# Nanobody variants against a Curtobacterium DUF7426 protein

The target is a DUF7426 domain-containing protein from an unclassified Curtobacterium.

Target sequence: MTFRDYYELADPLVLPIRGKGYEIPPATASAVVRYRKYQGLIERLQAGEEGVVITDADRITDDEYQRMFLGSALDEMRADGIHPGVIEHAATTAMGDAMAGREVAERMWNSIDPKASKPEPTPAPETDSTPSPSTDEATTTS

Starting nanobody (both chains are numbered sequentially): QVQLQESGGGLVQPGGSLRLSCAASGTSLGRNLMGWYRQAPGKERELVASIDFIESTTYAESVEGRFTISRDNVKNTLYLQMNSLKPEDTAMYYCRDYVSGSWGQGTQVTVSS

A model of the two together, with the target as the first chain:
């Protein structure tokens, strides 16, 4: 049995914004644990569980969230004047990478399409009997 | 203070399409569990579609394959693309943020031949 070099397994998240690749430090174990606890509380609320309380200690501010998932890249993006909405999208993508893996993060990053925000009617896959594979954009959980 | 504002409803013929929008302030939609609900006259509000923290989606059986939920984290806006609309889709449509428990005021969709 052979242990592979850790750096052969490393695969840093790099987010391209205005032609510059921002390398995102891995989220810390404490950030991941904190966010999983928060997700669990929200999922219990969605399930209709009574008595679920989100305390002030459970809440995560926008700045805390961005710091948790972007680390030092947050400072770099701010110094470069990146739009706050783009920074939030980057933080959310990094969260997806940390919580659910690279394929999920790629889908989340690419879910913002400038053409998709225009008001244009497009043919959509439809029908009650459609094969599941026909919904290859924006949809599948893998 | 979370505020949600729906728009994009209207009158449309059967088979037509509409795109609903839900603009949010006071929260970031990208990290929230969000949903679209609808309420027809005399009926209870029912879930139509939801999108979770990692953009995993669910749909009511009656709309699957016709409706698509999505969001734009840059614009902080939730969307519902509604295609192949049927008279049965006539309802007031609401967005919900499960984090705050907030609802929008709704936007009317009327599908009439």
């Amino acid at each position: 049995m052979t242990f592979r070099d850790y750096y052969e397994l490393a695969d840093p998240l790099v987010l391209p914004i205005r032609g510059k690749g921002y390398e995102i430090p891995p989220a810390t174990a404490s950030a991941v644990v904190r966010y999983r606890k928060y997700q669990g509380l929200i999922e219990r609320l969605q399930a209709g569980e009574e008595g679920v309380v989100i305390t002030d200690a459970d809440r995560i501010t926008d700045d805390e969230y961005q710091r948790m998932f972007l680390g030092s890249a947050l400072d770099e993006m701010r110094a470069d004047g990146i739009h706050p909405g783009v920074i939030e999208h980057a933080a959310t993508t990094a969260m997806g990478d940390a919580m659910a893996g690279r394929e999920v993060a790629e889908r989340m990053w690419n879910s913002i399409d400038p053409k998709a925000s225009k008001p244009e009617p497009t043919p959509a896959p439809e029908t009650d009997s459609t094969p599941s594979p026909s919904t290859d954009e924006a949809t599948t959980t893998s | 203070q979370v505020q949600l504002q729906e728009s994009g409803g209207g009158l449309v013929q059967p088979g037509g399409s509409l795109r609903l929008s839900c603009a949010a302030s006071g929260t970031s939609l990208g990290r929230n569990l969000m949903g679209w609900y609808r309420q027809a006259p005399g009926k209870e509000r029912e879930l139509v579609a939801s999108i979770d923290f990692i953009e995993s989606t669910t749909y009511a059986e009656s709309v699957e394959g016709r409706f698509t939920i999505s969001r734009d984290n840059v614009k902080n806006t939730l969307y519902l693309q509604m295609n192949s609309l049927k008279p049965e889709d006539t309802a007031m449509y609401y967005c919900r943020d499960y984090v705050s428990g907030s609802w929008g005021q709704g936007t009317q969709v009327t599908v009439s031949s």

All structures and changes in binding described here come from computation, not experiment.

## CDR1 and CDR3 at target I42

The first mutant combines L33W and V99Y. In the starting nanobody, L33 rests against target I42 and Q46, and V99 against target Y38 and I42. The pair is predicted to be strongly deleterious. No reliable binding pose emerges. The aromatic rings may crowd the surface around I42, but neither swap can be blamed individually.

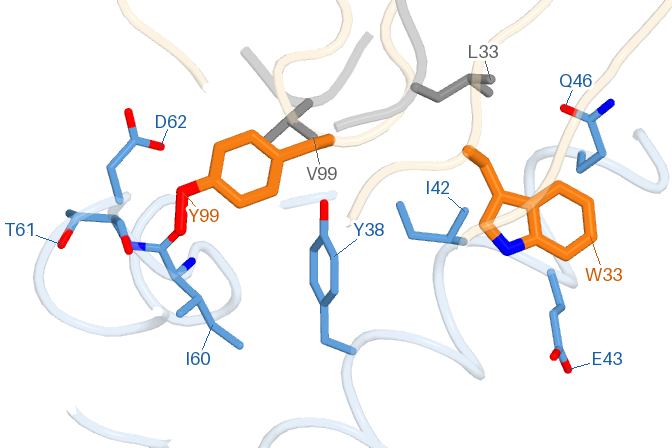
Binder swaps L33W and V99Y near target Y38, I42 and Q46, with old side chains gray, new ones orange and target residues blue. Dashes in these pictures mark polar contacts in a single prediction; a bond that most other predictions lack is treated as absent in the text.

## CDR2 and the target helices

S56G removes a CDR2 side chain that has no steady contact with the target. The swap is predicted to be neutral, and the starting design remains the running best. The pose shifts, but glycine finds no lasting partner either, so the serine hydroxyl probably contributes little.

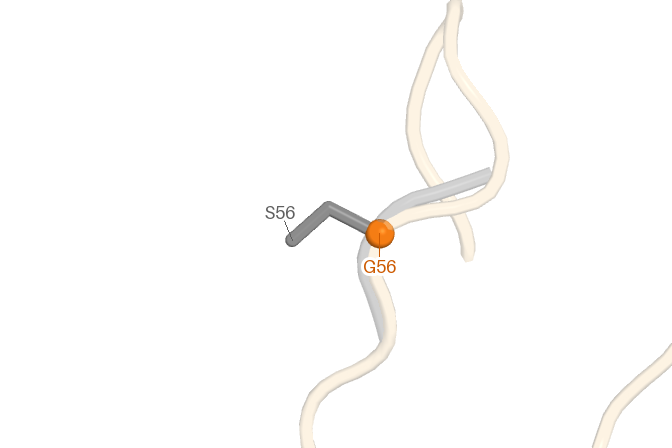
S56G, with the old binder laid onto the new pose and no target residue near enough to draw.

Binder I54, which touches target A100, is changed in I54F. This mutant scores far above the start and becomes the running best. In an adjusted pose, the ring lies across target M95, G96, M99, A100 and V104, and its backbone hydrogen-bonds to target R107. Phenylalanine probably covers a nonpolar patch that isoleucine only bordered, with the tiny G96 leaving room for a flat ring.

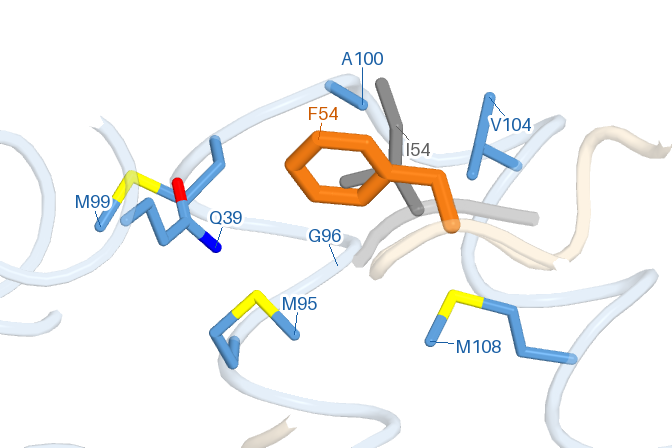
Binder I54F with target M95, G96, M99, A100 and V104.

F53P and E55L come together on either side of that ring. Binder F53 contacts target Q39, I42 and E43, while binder E55 leans on target M108. The pair is expected to enhance affinity, and both swaps join the running best. P53 only grazes the target, L55 keeps the M108 contact, and the pose moves so that binder S28 hydrogen-bonds to target D62 instead of E88. Leucine may suit methionine better than a charged group does, and proline may stiffen the loop, but their contributions cannot be separated.

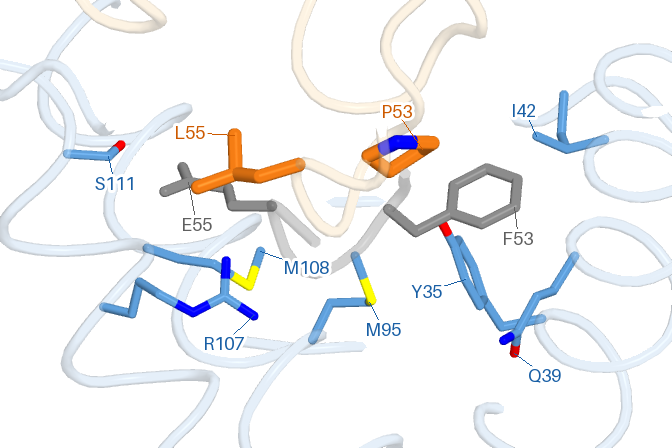
Binder F53P and E55L with target Q39, I42, M108 and S111.

D52M alters a binder aspartate that only brushes target I42 and Q46. It underperforms badly in silico and is dropped. The model cannot place the nanobody with confidence. Such faint contacts do not explain the loss; perhaps aspartate helps shape CDR2.

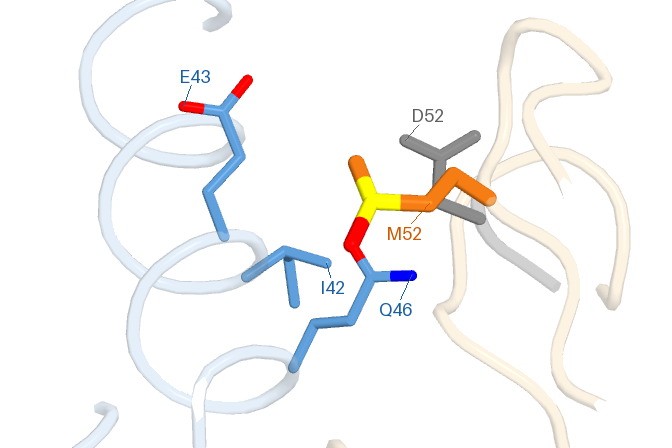
Binder D52M near target I42, E43 and Q46.

Next, L55K replaces the binder leucine lying against target M108. A large reduction in affinity is expected, and L55 stays. No dependable pose is found. Lysine would bring a positive charge to a nonpolar contact near target R107, which may be doubly unfavorable.

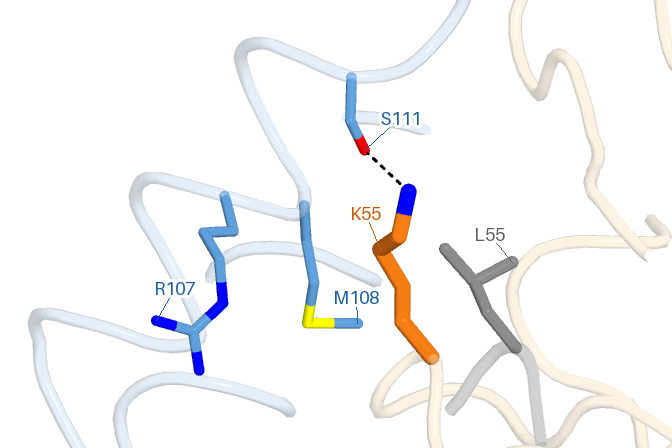
Binder L55K near target R107, M108 and S111.

## Around target Q46 and Y38

Binder S50, in CDR2, hydrogen-bonds to target Q46 and becomes tyrosine in S50Y. The mutant scores below the running best. Tyrosine still bonds to Q46 and also lies against it, but the pose shifts, parting binder L33 from target L45 and binder F54 from target Y35. The larger side chain seems to keep its local bond at its neighbors' expense.

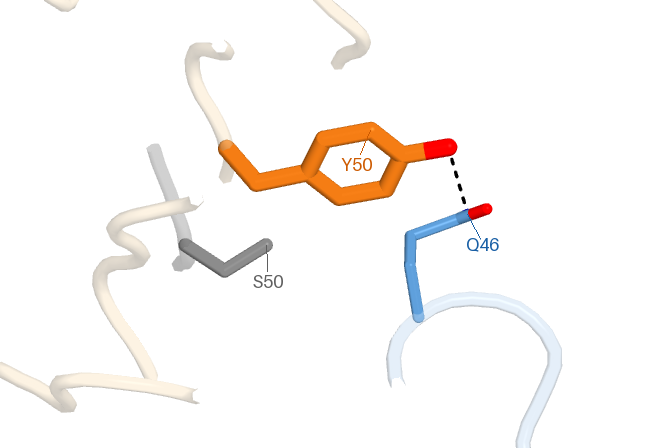
Binder S50Y beside target Q46.

In CDR1, L33N replaces the leucine that now sits against target I42, L45 and Q46. The swap is predicted to be deleterious and is not kept. Asparagine hydrogen-bonds to Q46 but gives up I42 and L45, while binder R31 and N32 lose their bonds to target Y38. A new polar bond apparently does not repay the lost hydrophobic contact.

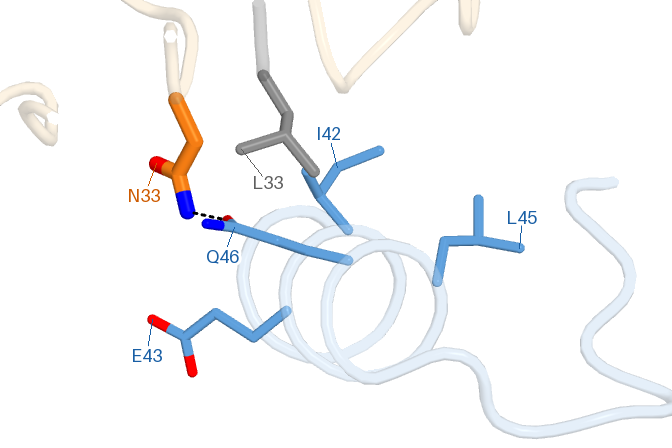
Binder L33N with target I42, L45 and Q46.

V99N puts an amide in CDR3, where the binder's valine touches target Y38. It outperforms the running best in silico and takes its place. N99 hydrogen-bonds to Y38, rests against target R59 and bonds to that arginine through the backbone. Binder R31 and N32 release Y38 as the pose adjusts. A small polar residue plausibly suits this spot, where the target offers hydrogen-bonding partners.

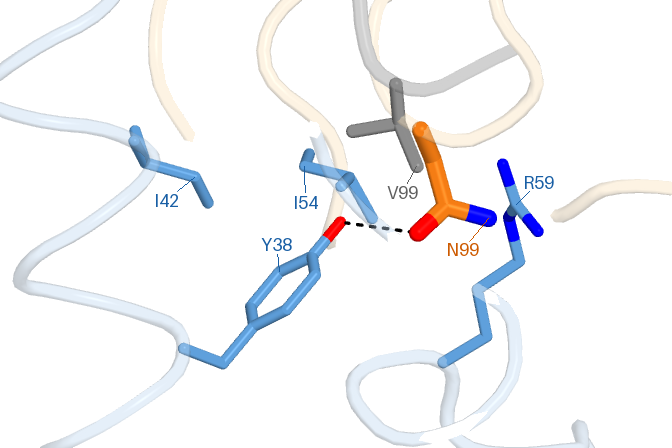
Binder V99N with target Y38, I42 and R59.

L33P revisits the binder leucine that spans target I42, L45 and Q46. This mutant scores far below the running best. Proline keeps I42 and Q46 but not L45, and binder S56 and T58 come away from Q46. Its short reach and constrained backbone may both unsettle this part of the interface.

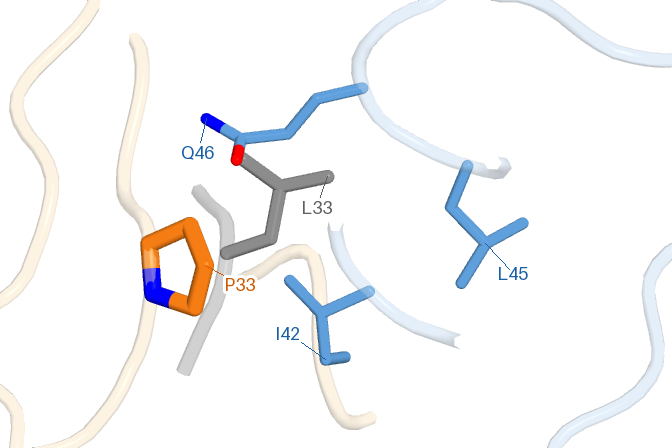
Binder L33P with target I42, L45 and Q46.

## CDR2 between target M95 and Q46

F54H exchanges one ring for another, where binder F54 now contacts target Y35, Q39, M95, G96, M99 and A100. The change is predicted to be severely deleterious, so F54 is retained. The mutant has no trustworthy pose. Histidine is smaller and more polar, which suggests that the patch needs a broad hydrophobic face and not simply a ring.

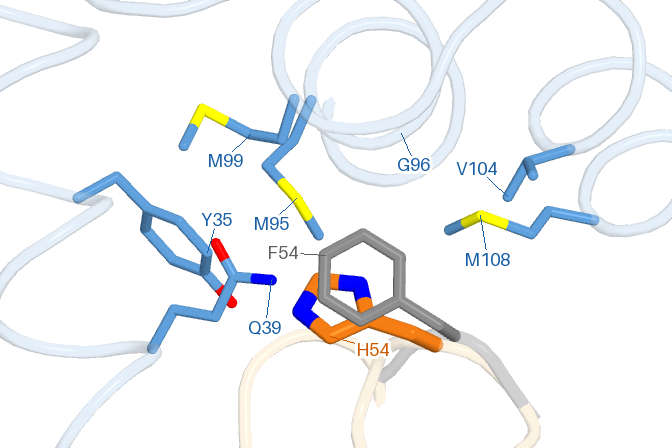
Binder F54H, laid onto the earlier design's pose, with target Y35, Q39, M95, G96 and M99.

S50G strips away the binder hydroxyl that bonds to target Q46. It is expected to reduce affinity sharply and is set aside. Glycine makes no steady contact, binder S56 also loses its backbone bond to Q46, and binder L33 leaves target L45. Taken with S50Y, this suggests the position needs both a hydrogen-bonding group and a small size.

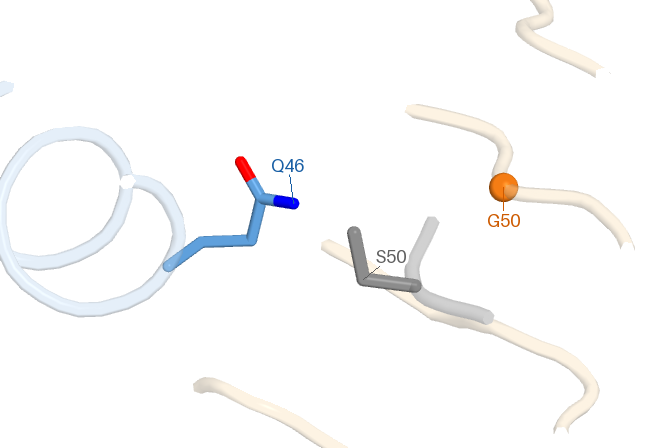
Binder S50G beside target Q46.

With D52P, proline replaces the binder aspartate that skims target I42 and Q46. The result scores well below the running best, by a large margin. P52 does settle against Q46, but the pose shifts: binder L55 leaves target M108, and framework D72 and N73 lose their respective links to target I112 and H89. Since methionine also fares poorly here, aspartate may support the loop's shape, though the contacts do not establish this.

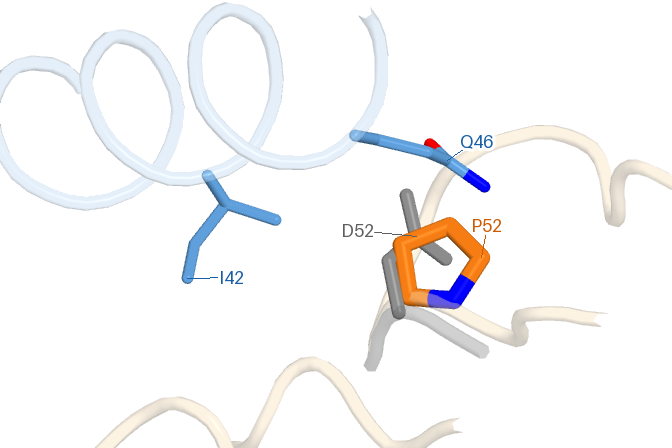
Binder D52P with target I42 and Q46.

T58D introduces a charge where the binder's threonine lies against target Q46. It heavily underperforms in silico and is not carried forward. Aspartate has no steady partner, and in the altered pose binder S28, R31 and L33 lose links to target D62, I60 and L45, respectively. A carboxylate, which prefers water, is probably a poor substitute for threonine's close fit.

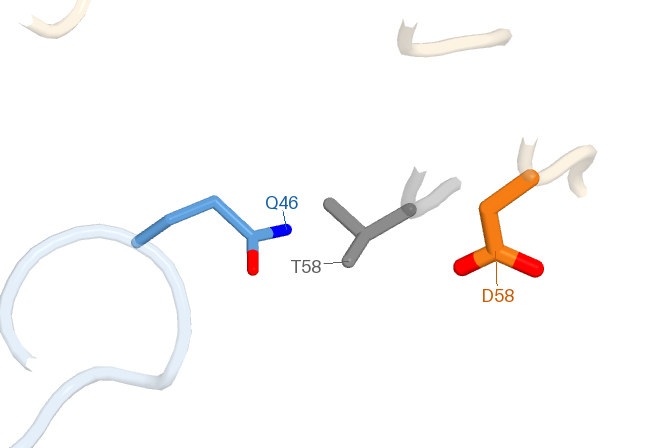
Binder T58D beside target Q46.

## CDR1 at target L45

L33M offers a different nonpolar side chain for the binder leucine's contacts with target I42, L45 and Q46. The swap is predicted to be strongly deleterious, and leucine stays. Methionine touches target E43 and Q46 instead, binder S50 loses its bond to Q46, and binder D52 ends up near the like-charged E43. Asparagine, proline and methionine all lose L45, suggesting that leucine's branched shape matters as well as its hydrophobicity.

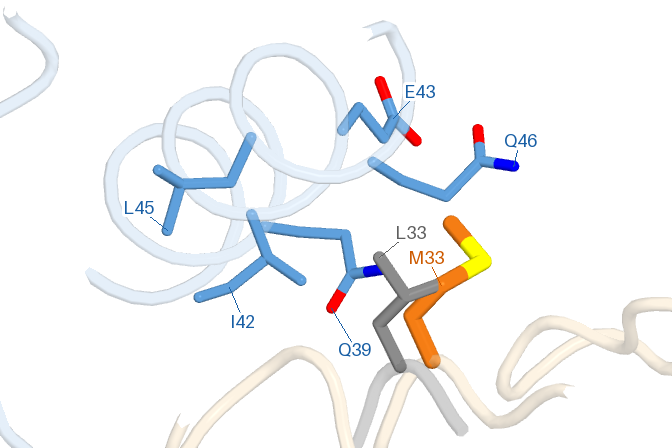
Binder L33M with target I42, E43, L45 and Q46.

## The overall best design

The best design carries F53P, I54F, E55L and V99N. It scores far above the start, and its interface is predicted with confidence.

Final nanobody: QVQLQESGGGLVQPGGSLRLSCAASGTSLGRNLMGWYRQAPGKERELVASIDPFLSTTYAESVEGRFTISRDNVKNTLYLQMNSLKPEDTAMYYCRDYNSGSWGQGTQVTVSS

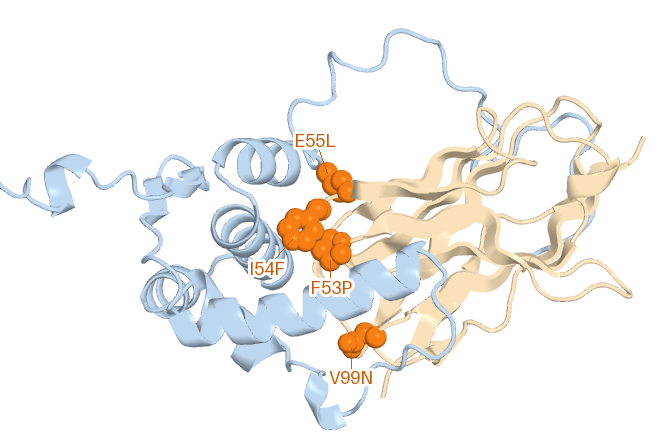
The whole final complex, with the target pale blue, the binder pale orange and side chains that differ from the start as orange spheres.

## What this target wants from a binder

The predictions favor a broad hydrophobic ring at binder position 54, covering the target's M95–A100 patch. They favor its neighbors P53 and L55 as a pair, with the leucine against target M108. Around target Q46, the preferred binder residues are a branched L33 that also reaches target I42 and L45, a small hydrogen-bonding S50 and an uncharged T58. D52 is best kept despite its light contact. At binder position 99, asparagine is favored for bonding to target Y38 and R59.

Other modelled contacts remain untested by swaps. Binder R31 forms salt bridges with target D62 and E88, binder S28 touches the same acids, and framework D72, N73 and V74 together cover target G85, V86, H89 and I112.

The predictions argue against histidine at binder position 54, lysine at 55, aspartate at 58, methionine or proline at 52, tyrosine or glycine at 50, and the W33/Y99 combination. At 33, they disfavor even a conservative change to methionine.